Interviewer: What surface of the target does the binder cover?

Designer: A largely helical face of a bacterial carrier domain-containing protein, with acidic side chains beside a hydrophobic patch. Binding has not been measured, and every structure and outcome here is a computed prediction.

Interviewer: The target sequence is MPILHDMDAILREELGRRNCFPEHIQPEDQLTSLGFDSSSVLRVISVMEEHYELDYEKMTDGLWTVADLLRLISSK

The starting nanobody is QVQLQESGGGLVQPGGSLRLSCAASGSISKILRMGWYRQDPGKGRELVALIFSPGTTGYAGSVKGRFTISRDNAKNTVYLEMSSLKPEDTAVYYCNARARLLDGTSRKFWGQGTQVTVSS

Structure prediction before any mutation:
Amino acid sequence: MPILHDMDAILREELGRRNCFPEHIQPEDQLTSLGFDSSSVLRVISVMEEHYELDYEKMTDGLWTVADLLRLISSK
Amino acid sequence: QVQLQESGGGLVQPGGSLRLSCAASGSISKILRMGWYRQDPGKGRELVALIFSPGTTGYAGSVKGRFTISRDNAKNTVYLEMSSLKPEDTAVYYCNARARLLDGTSRKFWGQGTQVTVSS
Repeated sequence: MPILHDMDAILREELGRRNCFPEHIQPEDQLTSLGFDSSSVLRVISVMEEHYELDYEKMTDGLWTVADLLRLISSK
Repeated sequence: QVQLQESGGGLVQPGGSLRLSCAASGSISKILRMGWYRQDPGKGRELVALIFSPGTTGYAGSVKGRFTISRDNAKNTVYLEMSSLKPEDTAVYYCNARARLLDGTSRKFWGQGTQVTVSS
């Protein structure tokens, strides 16, 4: 699960807070439960653009999970 | 080979409205997302709003409910409708786009910026 490990690092860096952030994230974790809001989710996506090729056709409306972020990453 | 042309900035009184436009041109295969950042004097650029290729939108918390992003795909143009403007919205507003080019690569592009000033 190297990509989940990379995602954990991005999420921890962007949030900067320790509240509600588990020792290990899981794909099913909701971003709001990890402490993210709409602004911080957009910032995470912007950071992901610098590390990955993203498939924006997989953008979701509503509540985001870690799995939703992982789904944006193109296999290319 | 992509240019972003902004327009619509200006001086407006508090409580007023403005509409910004940004047109993308050049050797574009697909616009992946477009949006707006702003830069306050003495600070870095802050994300304001994005619209992604399937039509999903996102907003910074500070502007949600007051600003609306939309697009015209036929013109490769994005709009930012700003209402209930406050002095703290004063900034240079930059258009930003990520686009897939005709050679298959994807790149990020910035506009030159347009000044929005909210003052009585």

Numbering runs sequentially along each chain, with no antibody scheme. How do they meet?

Designer: Binder F52 lies against target L42, Y56 and M59, while binder K30, R33, R98 and K108 pair with glutamates among target E49, E50 and E57.

Interviewer: The first step edits the binder with L32F, R33V and Y59R.

Designer: In CDR1, L32 and R33 touch target Y56, and R33 pairs with target E49. In CDR2, Y59 grazes target S38, S39 and L42. Predicted binding is reduced. No reliable pose emerges, so the cause is unclear.

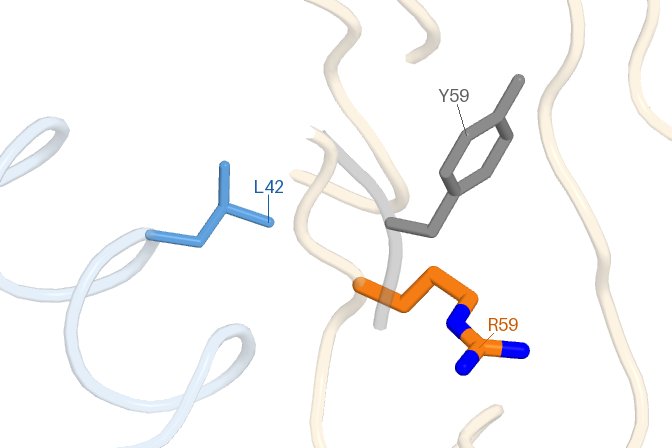
Y59R near target L42, with old side chains gray, new ones orange and target residues blue in all close-ups. These views use one predicted model apiece and draw its polar contacts as dashes; a bond that most other predictions lack is treated as absent in the text.

Interviewer: What about L32K, T56I and R98V?

Designer: L32 touches target Y56, T56 in CDR2 touches target M59, and R98 in CDR3 contacts target E49, E50 and Y56. Predicted binding is improved, making this the best design so far and the base for further edits. K32 keeps target Y56, adding a salt bridge to target E53 and a hydrogen bond to the target L54 backbone. I56 reaches target M59 and T60. V98 makes little contact, but binder K108 picks up target E49. Well-placed charge and extra hydrophobic contact may both help, though no edit is isolated.

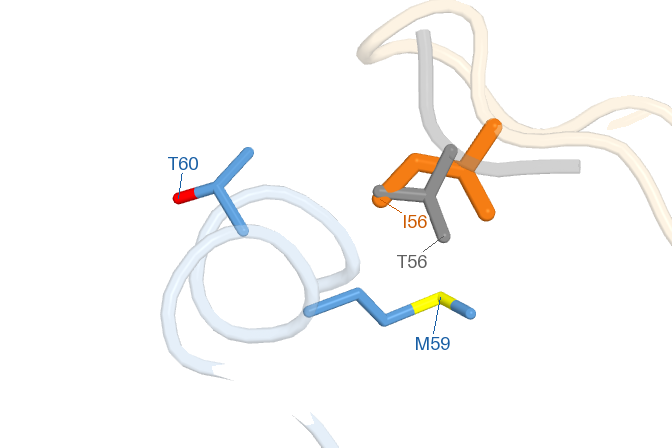
T56I beside target M59 and T60.

Interviewer: And S53G, R100K and S106N?

Designer: S53 in CDR2 hydrogen-bonds to target E57. In CDR3, R100 forms a salt bridge and S106 a hydrogen bond with target E53. These edits reduce predicted binding. N106 keeps its bond, but G53 and K100 lose theirs, a plausible cause.

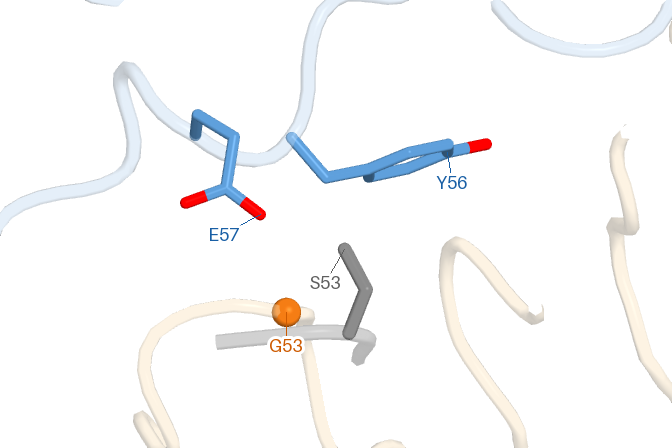
S53G near target Y56 and E57.

Interviewer: Take K30H, K32N, R33V and I56L.

Designer: The CDR1 residues K30, K32 and R33 pair with target E57, E53 and E49 respectively, and I56 meets target M59 and T60. Predicted binding is greatly reduced, with no dependable pose. Stripping so much positive charge opposite an acidic face may be responsible.

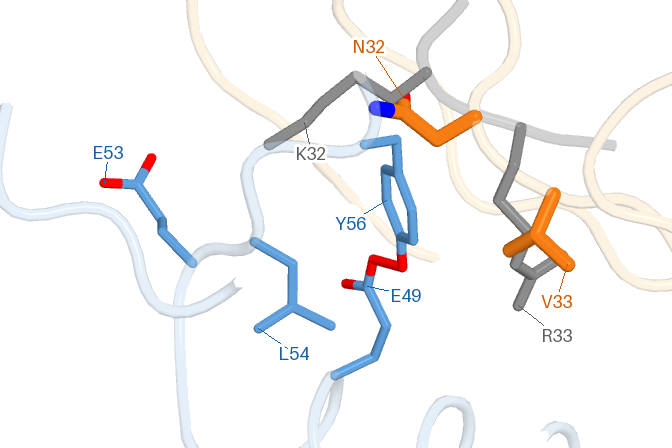
K32N and R33V with target E49, E53, L54 and Y56.

Interviewer: How do K32W, R33Y and S53N fare?

Designer: K32 and R33 flank target Y56 while making their salt bridges, and S53 bonds to target E57. There is a large reduction in predicted binding. The placement is uncertain, but I suspect aromatic rings replace those charges poorly.

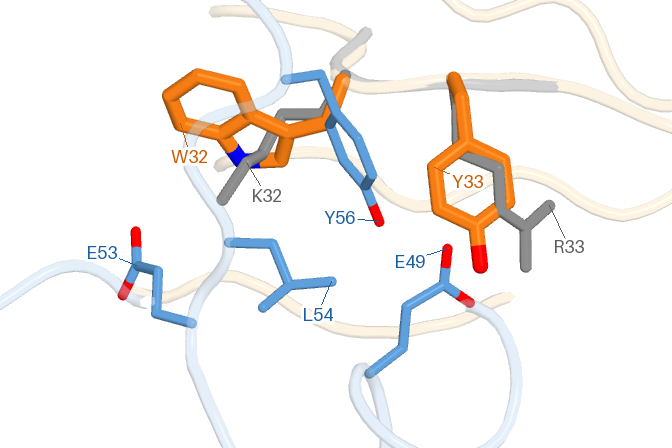
K32W and R33Y overlaid on the earlier pose, with target E49, E53, L54 and Y56.

Interviewer: What does S53Q do alone?

Designer: It replaces the serine bonded to target E57, and predicted binding is reduced. Glutamine touches that glutamate without the hydrogen bond, perhaps being too long to make it in this pose.

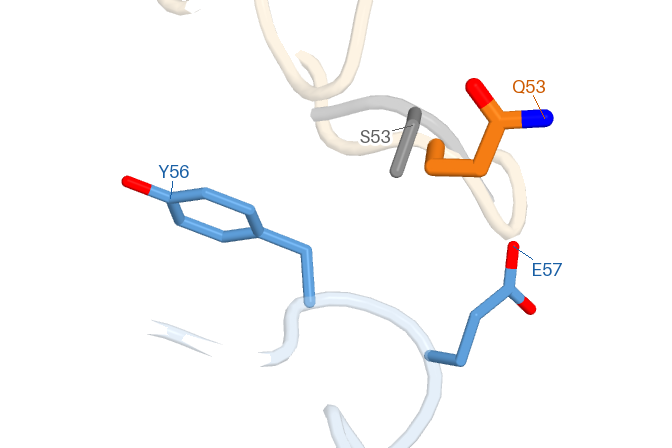
S53Q beside target Y56 and E57.

Interviewer: Next come R33Y, S53H and Y59L.

Designer: R33 pairs with target E49, S53 bonds to target E57, and Y59 brushes target S39 and L42. Predicted binding is reduced. The pose shifts: Y33 rests against target S46 and E49, H53 has no stable partner, and L59 only skims target L42. Binder K30 also loses target E57, so that glutamate's lost partners may explain the result.

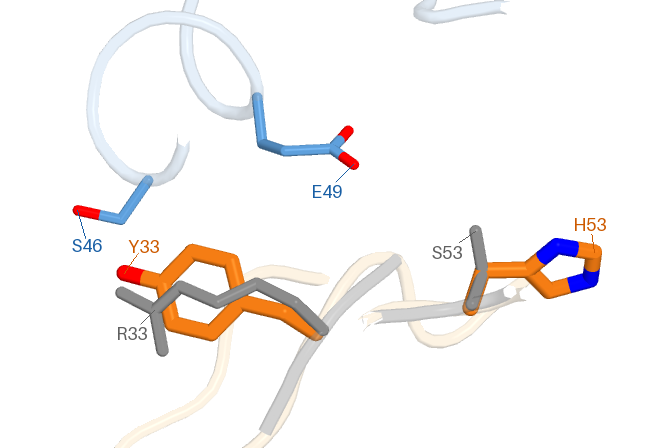
R33Y and S53H near target S46 and E49, with the old binder overlaid on the new pose.

Interviewer: And K32T, F52V and I56Q?

Designer: K32 pairs with target E53. F52, in CDR2, covers target L42, I45, Y56 and M59, with I56 also against target M59. The edits greatly reduce predicted binding and leave no trustworthy pose. Losing both a charge and hydrophobic cover is a likely reason.

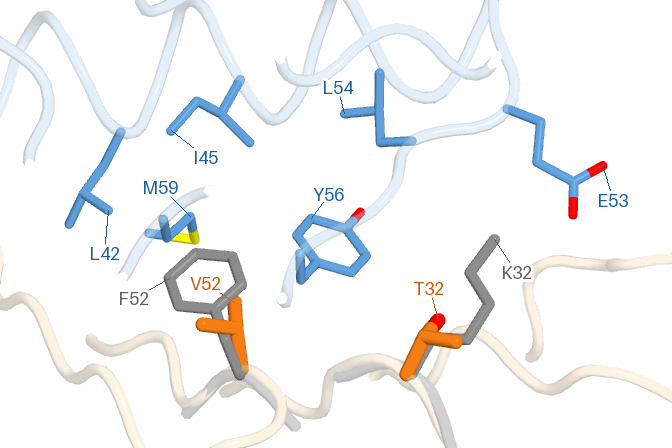
F52V and K32T overlaid on the earlier pose, with target L42, I45, E53, Y56 and M59.

Interviewer: What happens with just F52D?

Designer: That removes the ring spanning the target's hydrophobic patch. Predicted binding is reduced. The binder adopts a different pose, with D52 touching only target L42. A small, negative side chain probably suits neither the patch nor its acidic surroundings.

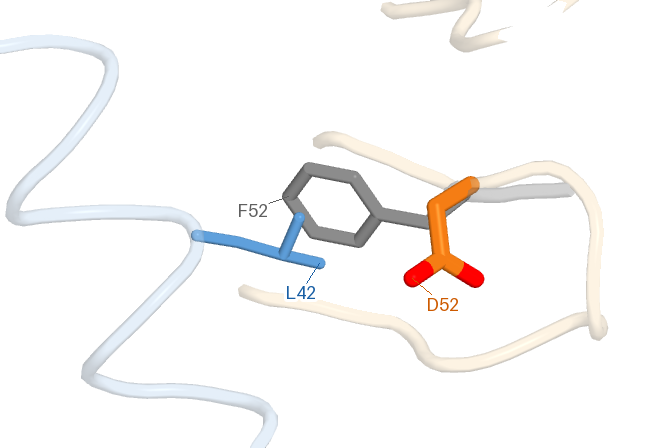
F52D near target L42, with the old binder overlaid on the new pose.

Interviewer: Consider R33M, F52Y, S53H and S106H.

Designer: F52 covers that patch, while R33, S53 and S106 make polar contacts with target E49, E57 and E53 respectively. Predicted binding is sharply reduced. Without a credible pose, I cannot single out an edit.

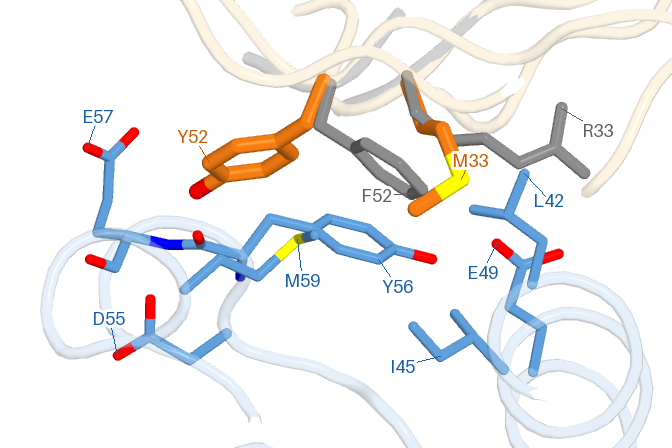
F52Y and R33M overlaid on the earlier pose, with target L42, I45, E49, Y56 and M59.

Interviewer: How about K32Y by itself?

Designer: K32 engages target E53, Y56 and the L54 backbone. The swap reduces predicted binding. Tyrosine retains only target Y56, suggesting that lysine's charged tip matters here.

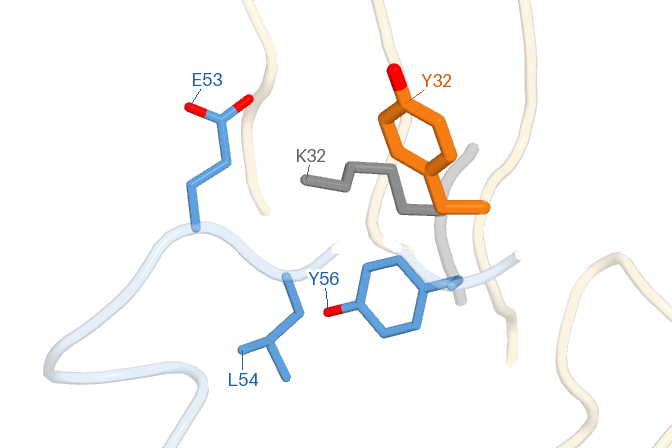
K32Y with target E53, L54 and Y56.

Interviewer: Then L50R, P54L and R100T?

Designer: In CDR2, L50 grazes target L42, and P54 nestles against target Y56, E57 and T60. R100 pairs with target E53. Predicted binding is greatly reduced, and the pose is unresolved. Charge beside a leucine, altered loop shape or the lost salt bridge could each contribute.

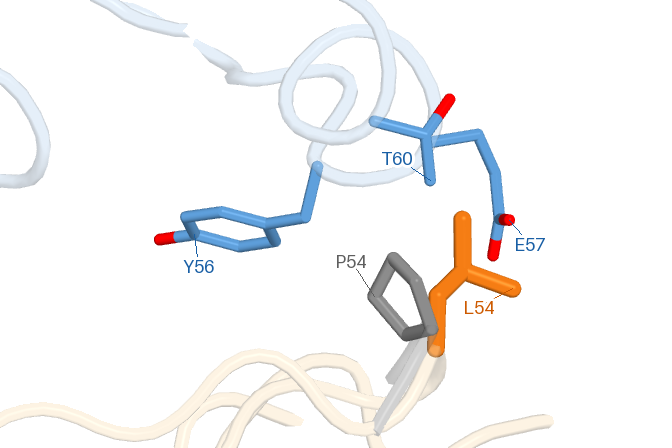
P54L overlaid on the earlier pose, with target Y56, E57 and T60.

Interviewer: What of K30N, F52M and S53H?

Designer: K30 and S53 both hold target E57, and F52 spans the hydrophobic patch. The reduction in predicted binding is large. N30 and H53 find no lasting partners, and M52 keeps target Y56 and M59 but loses L42 and I45. Binder P54 loses contacts too, so the polar and hydrophobic losses probably compound.

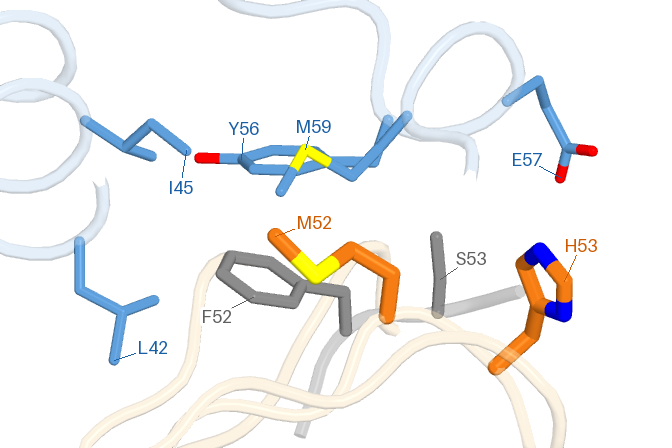
F52M and S53H with target L42, I45, Y56, E57 and M59.

Interviewer: And K30F, L50D, F52W and K108I?

Designer: K30 pairs with target E57, and K108 in CDR3 with target E49 and E50. L50 and F52 lie by target L42. Predicted binding is much reduced, with no convincing placement. Removing lysines and adding aspartate likely works against this acidic face, and tryptophan's own effect is unknown.

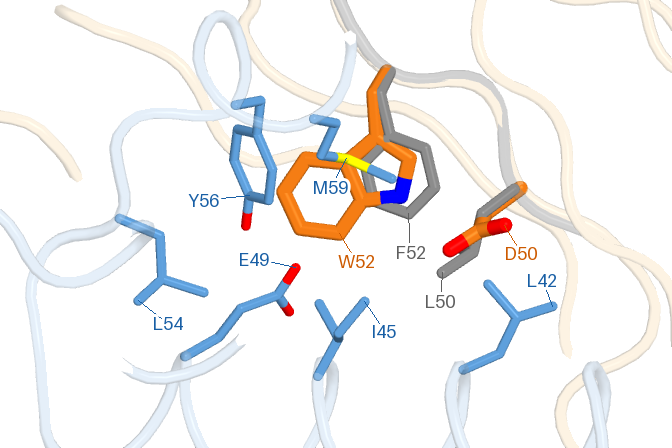
F52W and L50D overlaid on the earlier pose, with target L42, I45, Y56 and M59.

Interviewer: What about S106Y?

Designer: S106 hydrogen-bonds to target E53. This edit improves predicted binding and becomes the best design so far. Y106 lies against target E53 and bonds to the target L54 backbone, while binder K32 loses its bonds to both. Binder L50, Y59 and K64 gain contacts with target L42, S39 and S38 respectively. Tyrosine's reach may help seat the wider interface.

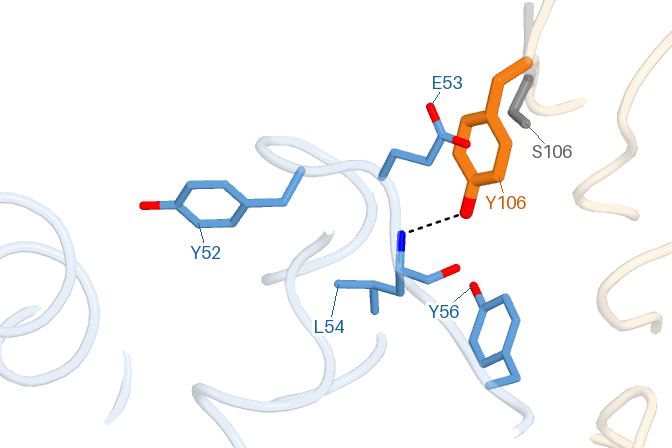
S106Y with target Y52, E53, L54 and Y56.

Interviewer: From there, L50M, P54Y and Y106I?

Designer: L50 touches target L42, P54 meets target Y56, E57 and T60, and Y106 contacts target E53 and L54. Predicted binding is greatly reduced. M50 adds target S46, but Y54 keeps only target E57, and I106 cannot make the backbone bond. Binder S53 and Y59 lose hydrogen bonds too, possibly because replacing proline disturbs CDR2.

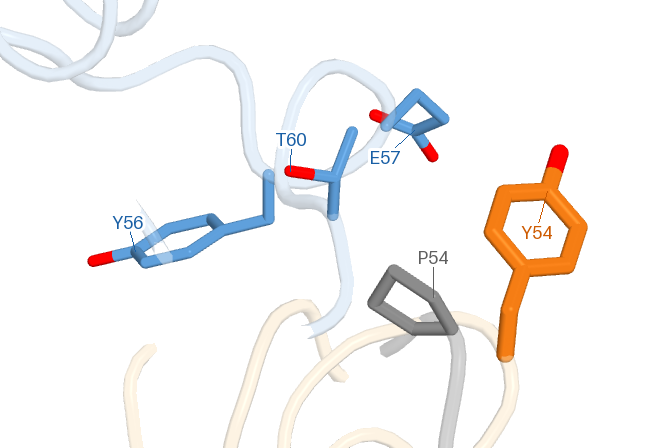
P54Y beside target Y56, E57 and T60.

Interviewer: And R33S, S53Q, T57A and Y106S?

Designer: R33 contacts target E49 and Y56, S53 bonds to target E57, T57 in CDR2 has no regular partner, and Y106 contacts target E53 and L54. Predicted binding is improved, giving a new best design so far. The pose shifts. S33 hydrogen-bonds to target E49, Q53 meets target Y56, S106 touches target E50, and A57 stays uninvolved. Binder K32 now bonds to the backbone of target E49 and Y52. A smaller residue 33 may permit this seating, but no edit can be credited alone. Notably, S53Q and serine at 106 each fared worse in earlier settings.

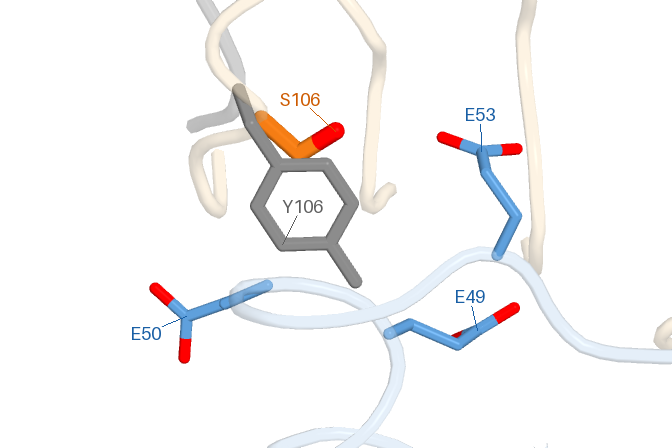
Y106S near target E49, E50 and E53, with the old binder overlaid on the new pose.

Interviewer: Which design is best overall?

Designer: That one, with a confidently modelled interface and greatly improved predicted binding over the start. It carries L32K, R33S, S53Q, T56I, T57A and R98V.

Its sequence is QVQLQESGGGLVQPGGSLRLSCAASGSISKIKSMGWYRQDPGKGRELVALIFQPGIAGYAGSVKGRFTISRDNAKNTVYLEMSSLKPEDTAVYYCNAVARLLDGTSRKFWGQGTQVTVSS

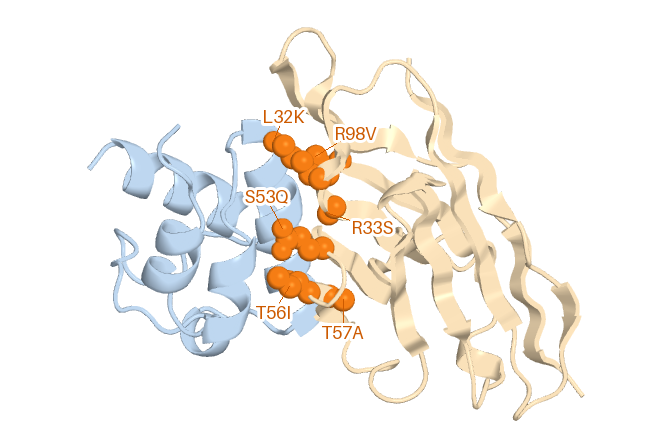
The whole final complex, with the target pale blue, the binder pale orange and side chains that differ from the start as orange spheres.

Interviewer: So what does this target want from a binder?

Designer: The predictions favor hydrophobic cover bordered by positive charge. Binder F52 spans target L42, I45, Y56 and M59, supported by binder L47, L50 and I56. Binder K32 and R100 pair with target E53, and binder K108 with target E50. In the final pose, a small polar residue at binder position 33 serves target E49, while the preferences at binder positions 53 and 106 appear to depend on neighboring edits.

The predictions argue against aspartate at binder position 52, tyrosine in place of K32, and removing several positive charges together. Every variant replacing binder F52 or P54 fares worse, although P54 only ever changes alongside other edits.